Engineer: The target is Peroxiredoxin-2B: MAPIAVGDVVPDGTISFFDENDQLQTASVHSLAAGKKVILFGVPGAFTPTCSMKHVPGFIEKAEELKSKGVDEIICFSVNDPFVMKAWGKTYPENKHVKFVADGSGEYTHLLGLELDLKDKGLGVRSRRFALLLDDLKVTVANVESGGEFTVSSADDILKAL

The starting minibinder is: SPDLTLTPEERRFFSDALDRAFRMAETVDYSDEELEELEDELYRIKKETENPRVQQVAQYLLMILSLAREARQGPVDPEELREFRAILEKYINQ

Modelled complex:
């Protein structure tokens, strides 16, 4: 799959998460993001150091600023199951705005063209690190890392485009 | 918003744990027993506390110990370790 790029409409697919009532939901990406300005940012794995200590905290810290500039939803995405994503999200007591969603099968990551092979690390096939800005499903910013590094995909990098 | 303030006792414990964890990750000069002892201390405080910040700091230090184990297979980037240390110092000293 070619990597998702600026100008593309994101593919449809399903992701899962626990909602505000602690109920497991399976949802269409198109249904979640249609008609909205959405940040979808992805990490190679929940509970890993850079993801946990830098990437997610940056979006949590900037979430109100991002929303003041018209962002409707800020979504953290990973190839993990929804139970892991729920547990990981709970480690951020300050979080009010970042939603944690799971691509447990890796199928949506495959459709985005952003697979990262981490089998040698014992992590299986994960996603590359990325941050997308979507406007009614159309990618307007695509800050995609070549792997798990953190150089272009921060909340501050998205803020530059707003 | 919740009160995330650490007690002076918690600050002293985490300041010591921070120095120990990063020394292990940076130097890779530690025994399994030394690492496991700190690991057990961190799990204990994480389980016993009701303060989510204490839970968070303990979890981050456990991640640093995982990096210390990985460092036996090849060094962890020193600049990355310095960045993680700075982040943790902010949480401990807020």
């Amino acid at each position: 799959m070619a990597p998702i790029a600026v100008g593309d409409v994101v593919p449809d697919g399903t992701i899962s998460f626990f909602d505000e009532n602690d109920q497991l939901q399976t949802a269409s990406v198109h249904s979640l993001a249609a008609g909205k300005k959405v940040i979808l940012f992805g990490v190679p794995g929940a509970f890993t150091p850079t993801c946990s200590m830098k990437h997610v905290p940056g979006f949590i810290e900037k979430a109100e600023e991002l929303k003041s500039k018209g962002v409707d939803e800020i979504i953290c995405f990973s190839v993990n199951d929804p139970f892991v994503m729920k547990a990981w999200g709970k480690t951020y007591p300050e979080n009010k705005h970042v939603k944690f969603v799971a691509d447990g099968s890796g199928e949506y990551t495959h459709l985005l063209g952003l697979e990262l092979d981490l089998k040698d690390k014992g992590l299986g096939v994960r996603s590359r690190r990325f941050a997308l800005l979507l406007d009614d499903l159309k990618v307007t910013v695509a800050n995609v890392e070549s792997g798990g590094e953190f150089t272009v995909s921060s909340a501050d990098d998205i803020l530059k485009a707003l | 918003s919740p009160d995330l303030t650490l007690t002076p006792e918690e600050r002293r414990f985490f300041s010591d744990a921070l120095d120990r964890a990063f020394r292990m990750a940076e130097t890779v000069d530690y025994s399994d027993e030394e690492l496991e002892e700190l690991e057990d201390e961190l799990y204990r405080i994480k389980k016993e506390t009701e303060n989510p910040r204490v839970q968070q700091v303990a979890q981050y230090l456990l991640m640093i110990l995982s990096l210390a184990r990985e460092a036996r297979q090849g060094p962890v980037d020193p600049e990355e370790l310095r960045e993680f240390r700075a982040i943790l110092e902010k949480y401990i000293n807020q």

Analyst: Every structure and every change in binding described here is a prediction, not a measurement.

Engineer: What happens with E80Q and F84E in the binder's helix 4?

Analyst: E80 hydrogen-bonds to target T50, and F84 rests against target P49, T50, M53 and K54. The variant underperforms badly in silico, and no reliable pose emerges. A charge probably suits that largely nonpolar patch poorly, though either replacement could be responsible.

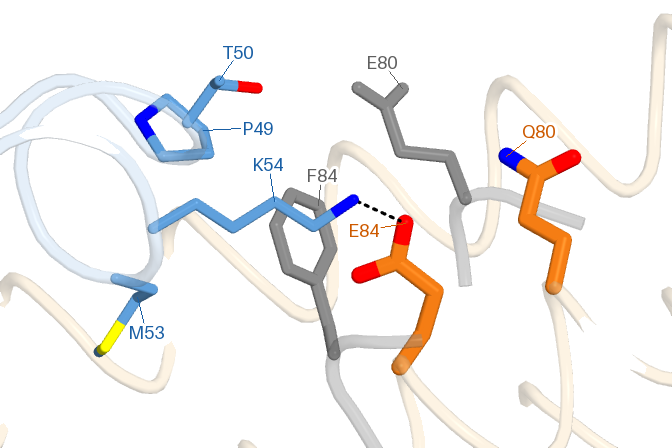
F84E and E80Q near target P49, T50, M53 and K54, with old side chains gray, new ones orange and target residues blue. Each close-up shows one of several predicted models, with close polar atoms joined by dashes; the text follows the consensus of the predictions, so the two can differ.

Engineer: What about Q59V, in helix 3?

Analyst: Q59 has no consistent target contact. Predicted binding is essentially unchanged, so the starting design remains the incumbent. Valine reaches target F47, but that contact brings no evident benefit here.

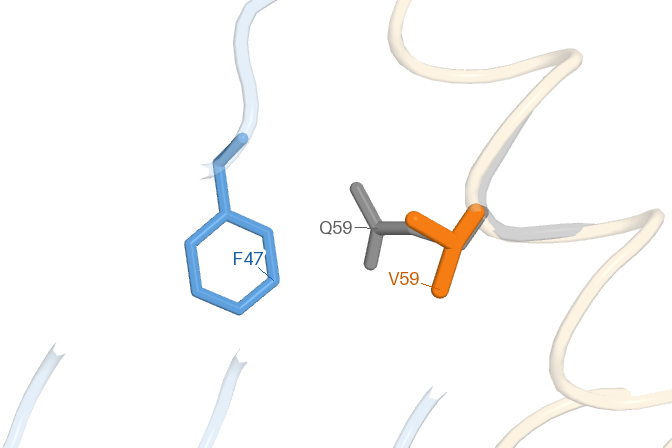
Q59V beside target F47.

Engineer: And E80Q alone?

Analyst: This alters only the hydrogen-bond partner of target T50. The predicted loss is large, with no dependable pose. Glutamine is similar in size but neutral, suggesting that the site needs the charged carboxylate.

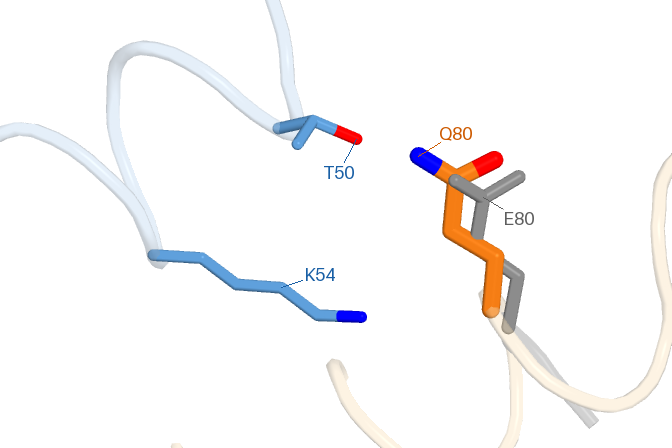
E80Q laid onto the incumbent's pose, with target T50 and K54.

Engineer: How do R53I and L67F fare in helix 3?

Analyst: R53 grazes target E94, while L67 sits against target P49. The pair falls far below the incumbent in silico and cannot be placed with confidence. Phenylalanine may crowd the proline, but its effect isn't isolated.

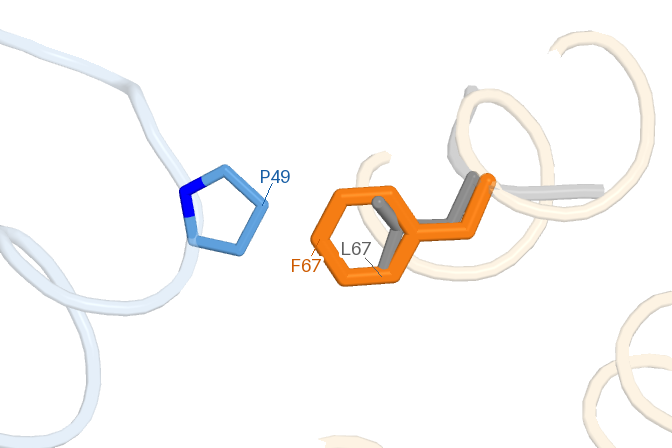
L67F laid onto the incumbent's pose, beside target P49.

Engineer: What does M63L do in the same helix?

Analyst: M63 lies against target F47, P49 and S52. The prediction is about level, and the incumbent stays. Leucine only brushes those residues and target T48, so keeping a hydrophobic side chain may be enough to break even.

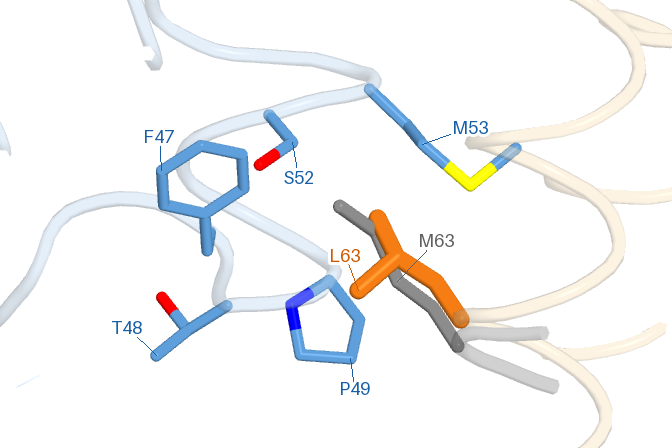
M63L with target F47, T48, P49, S52 and M53.

Engineer: And R53Y?

Analyst: The arginine only skims target E94, and replacing it gives a predicted loss. Tyrosine settles against target P93, while binder L4 loses its contact with that proline. The exchange seems to be a poor one.

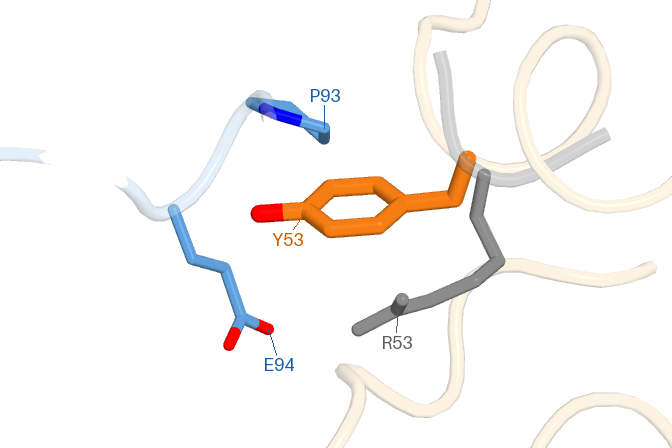
R53Y near target P93 and E94.

Engineer: Suppose Q56K is paired with F84W?

Analyst: Q56, in helix 3, lightly touches target T91 through E94, and F84 covers target P49, T50, M53 and K54. A large predicted loss follows, leaving the pose uncertain. Tryptophan may be too bulky, although the lysine could also contribute.

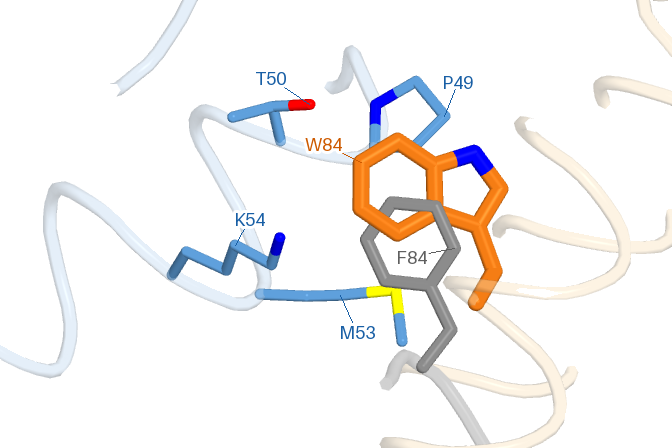
F84W with target P49, T50, M53 and K54.

Engineer: What about R53V with Y60M?

Analyst: R53 brushes target E94. Y60, in helix 3, lies against target S52 and M53 and hydrogen-bonds to the S52 backbone. This variant underperforms severely in silico. Neither new residue keeps a steady target contact, and binder L4 leaves target P93, although binder Q56 gains packing on P93 and a hydrogen bond to target E94. Losing the aromatic ring is one plausible cause.

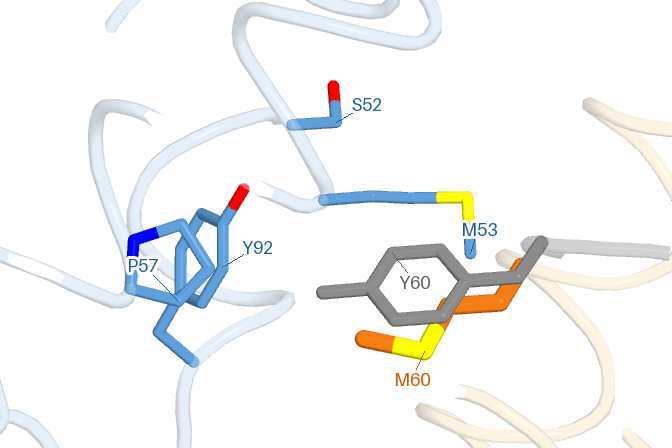
Y60M with target S52, M53, P57 and Y92.

Engineer: And L67P with E83D?

Analyst: L67 contacts target P49, and E83, in helix 4, forms a salt bridge with target K54. The result is a steep predicted loss without a trustworthy pose. Proline could disrupt helix 3, and the shorter aspartate might not reach the lysine.

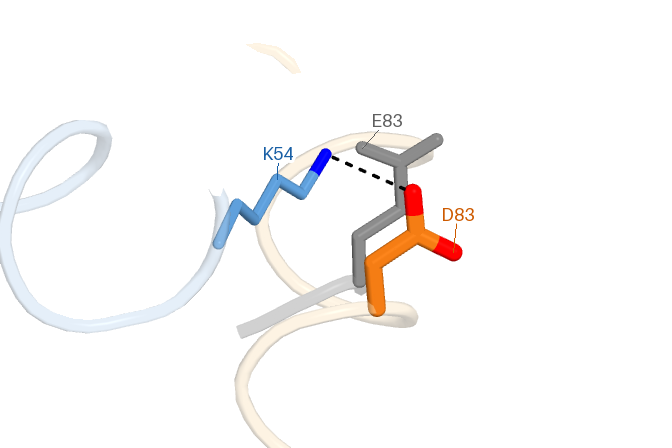
E83D beside target K54.

Engineer: How do T5I and Y60F compare with the incumbent?

Analyst: T5 sits in a binder loop without steady target contact, while Y60 meets target M53 and hydrogen-bonds to target S52. The variant outperforms in silico and becomes the incumbent. I5 remains unengaged, F60 keeps the packing on S52 and M53 without the hydrogen bond, and binder I87 loses target M53. The hydroxyl looks dispensable, but these contacts don't explain the gain, and neither replacement is isolated.

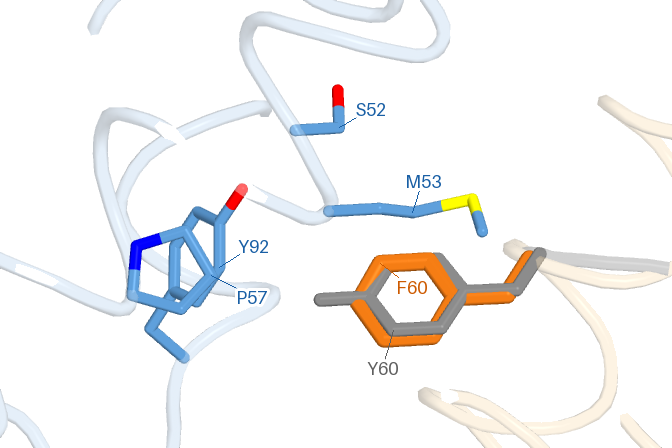
Y60F with target S52, M53, P57 and Y92.

Engineer: What does Q59V do on this background?

Analyst: Here Q59 already rests on target F47. The replacement brings a predicted gain and is carried forward. Valine keeps that contact, perhaps offering the ring a better nonpolar partner. Since it was neutral earlier, its value apparently depends on the rest of the binder.

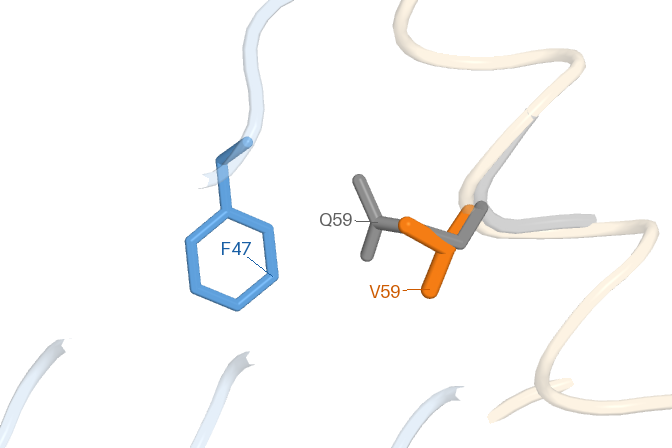
Q59V next to target F47.

Engineer: And Q55H together with M63L?

Analyst: Q55, in helix 3, has no stable target contact, and M63 meets target F47, P49 and S52. The pair outperforms in silico, giving a new incumbent. H55 grazes target K90 and T91, and L63 nestles against target F47, T48 and P49. Binder Q56 gains a hydrogen bond to target E94, and binder F60 now also reaches target T91 and Y92. Helix 3 may be seated better, though neither replacement can take sole credit.

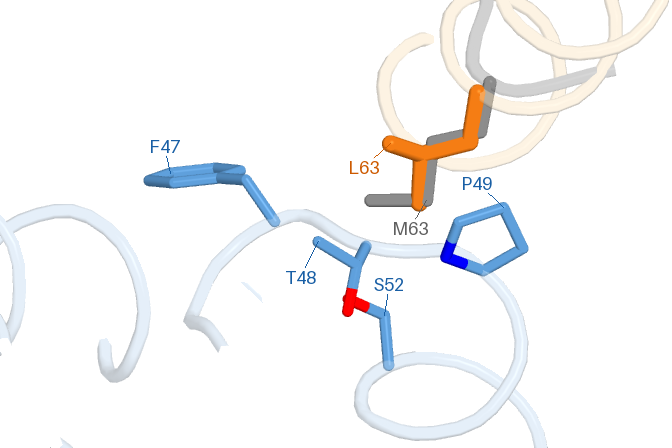
M63L with target F47, T48, P49 and S52.

Engineer: What happens with F60Q and F84M?

Analyst: F60 spans target S52, M53, T91 and Y92, and F84 covers target P49, T50, M53 and K54. Predicted binding drops sharply, and no pose is convincing. Removing both rings probably strips away important packing around M53.

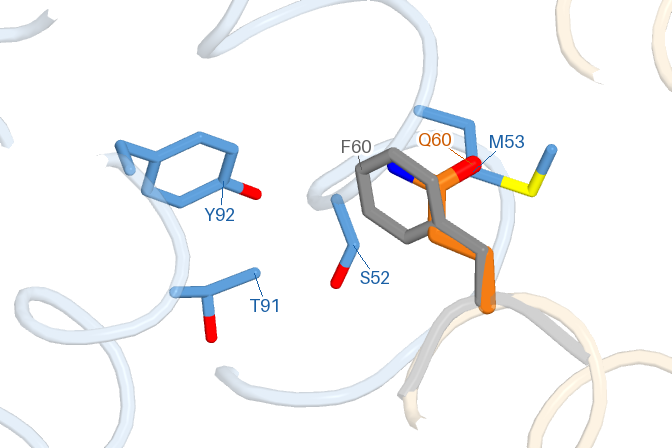
F60Q laid onto the incumbent's pose, with target S52, M53, T91 and Y92.

Engineer: How about R53K with F84L?

Analyst: R53 skims target E94, and F84 occupies the same patch as before. The variant underperforms by a wide margin in silico. Binder K53 grazes target P93, while L84 keeps target M53 and K54 but misses P49 and T50. Binder F60 loses target T91, and binder E80 gains a salt bridge to target K54. Leucine may be too small to span the patch, though R53K could share the blame.

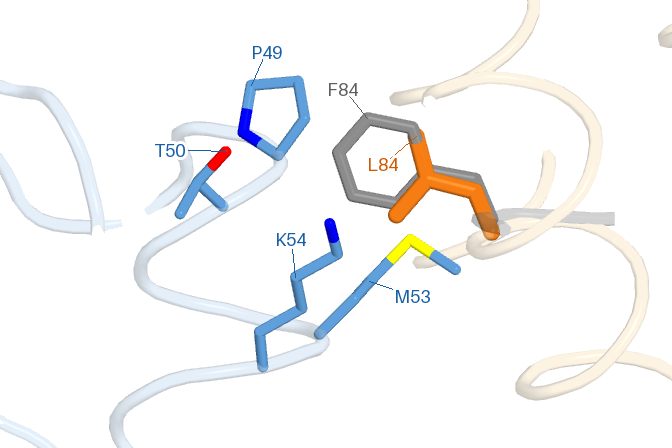
F84L with target P49, T50, M53 and K54.

Engineer: And L67F with F84M?

Analyst: Both original residues touch target P49, with F84 extending over T50, M53 and K54. The predicted loss is large, and the pose is unresolved. Both replacements are hydrophobic, so shape probably matters at one or both positions.

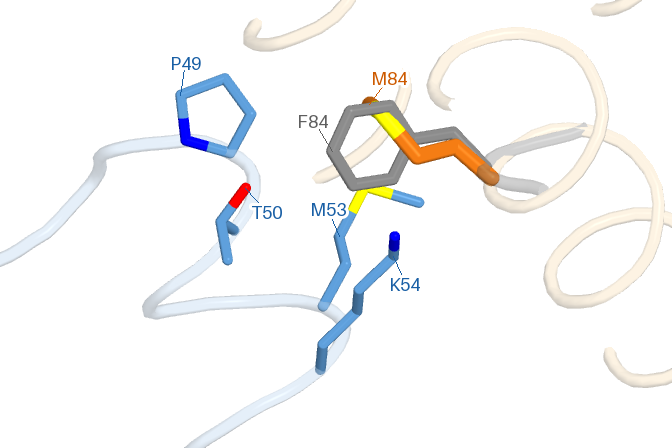
F84M laid onto the incumbent's pose, with target P49, T50, M53 and K54.

Engineer: Which design comes out best overall?

Analyst: The incumbent with T5I, Q55H, Q59V, Y60F and M63L, which far outperforms the start in silico and has a confidently modelled interface: SPDLILTPEERRFFSDALDRAFRMAETVDYSDEELEELEDELYRIKKETENPRVHQVAVFLLLILSLAREARQGPVDPEELREFRAILEKYINQ

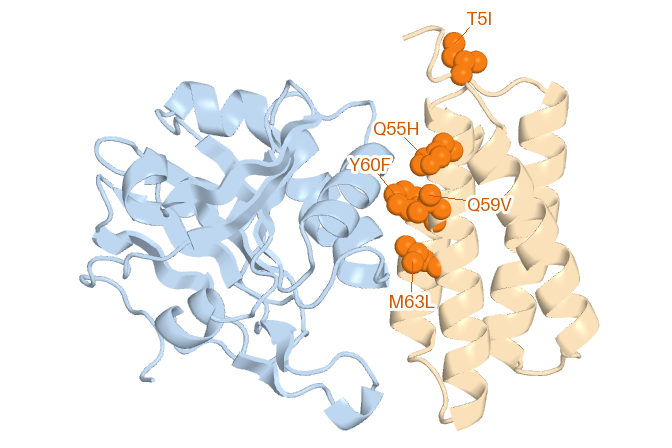
The final complex, with the target pale blue, the binder pale orange and side chains that differ from the start as orange spheres.

Engineer: What does this target want from a binder?

Analyst: The predictions favor closely fitted hydrophobic side chains on two helices. Binder helix 3 sets V59 and L63 against target F47, L67 against P49, and aromatic F60 across S52, M53, T91 and Y92. Binder helix 4 spreads F84 over target P49, T50, M53 and K54, with I87 and L88 also covering M53. Binder L4 and P52 pack against target P93.

Polar contacts complete the modelled interface: binder E80 with target T50, binder E83 with target K54, and binder Q56 with target E94 and the T91 backbone.

The predictions argue most directly against E80Q and R53Y. Every variant replacing F84 or L67, or removing the ring at binder position 60, also shows a large predicted loss, although each carries a second replacement.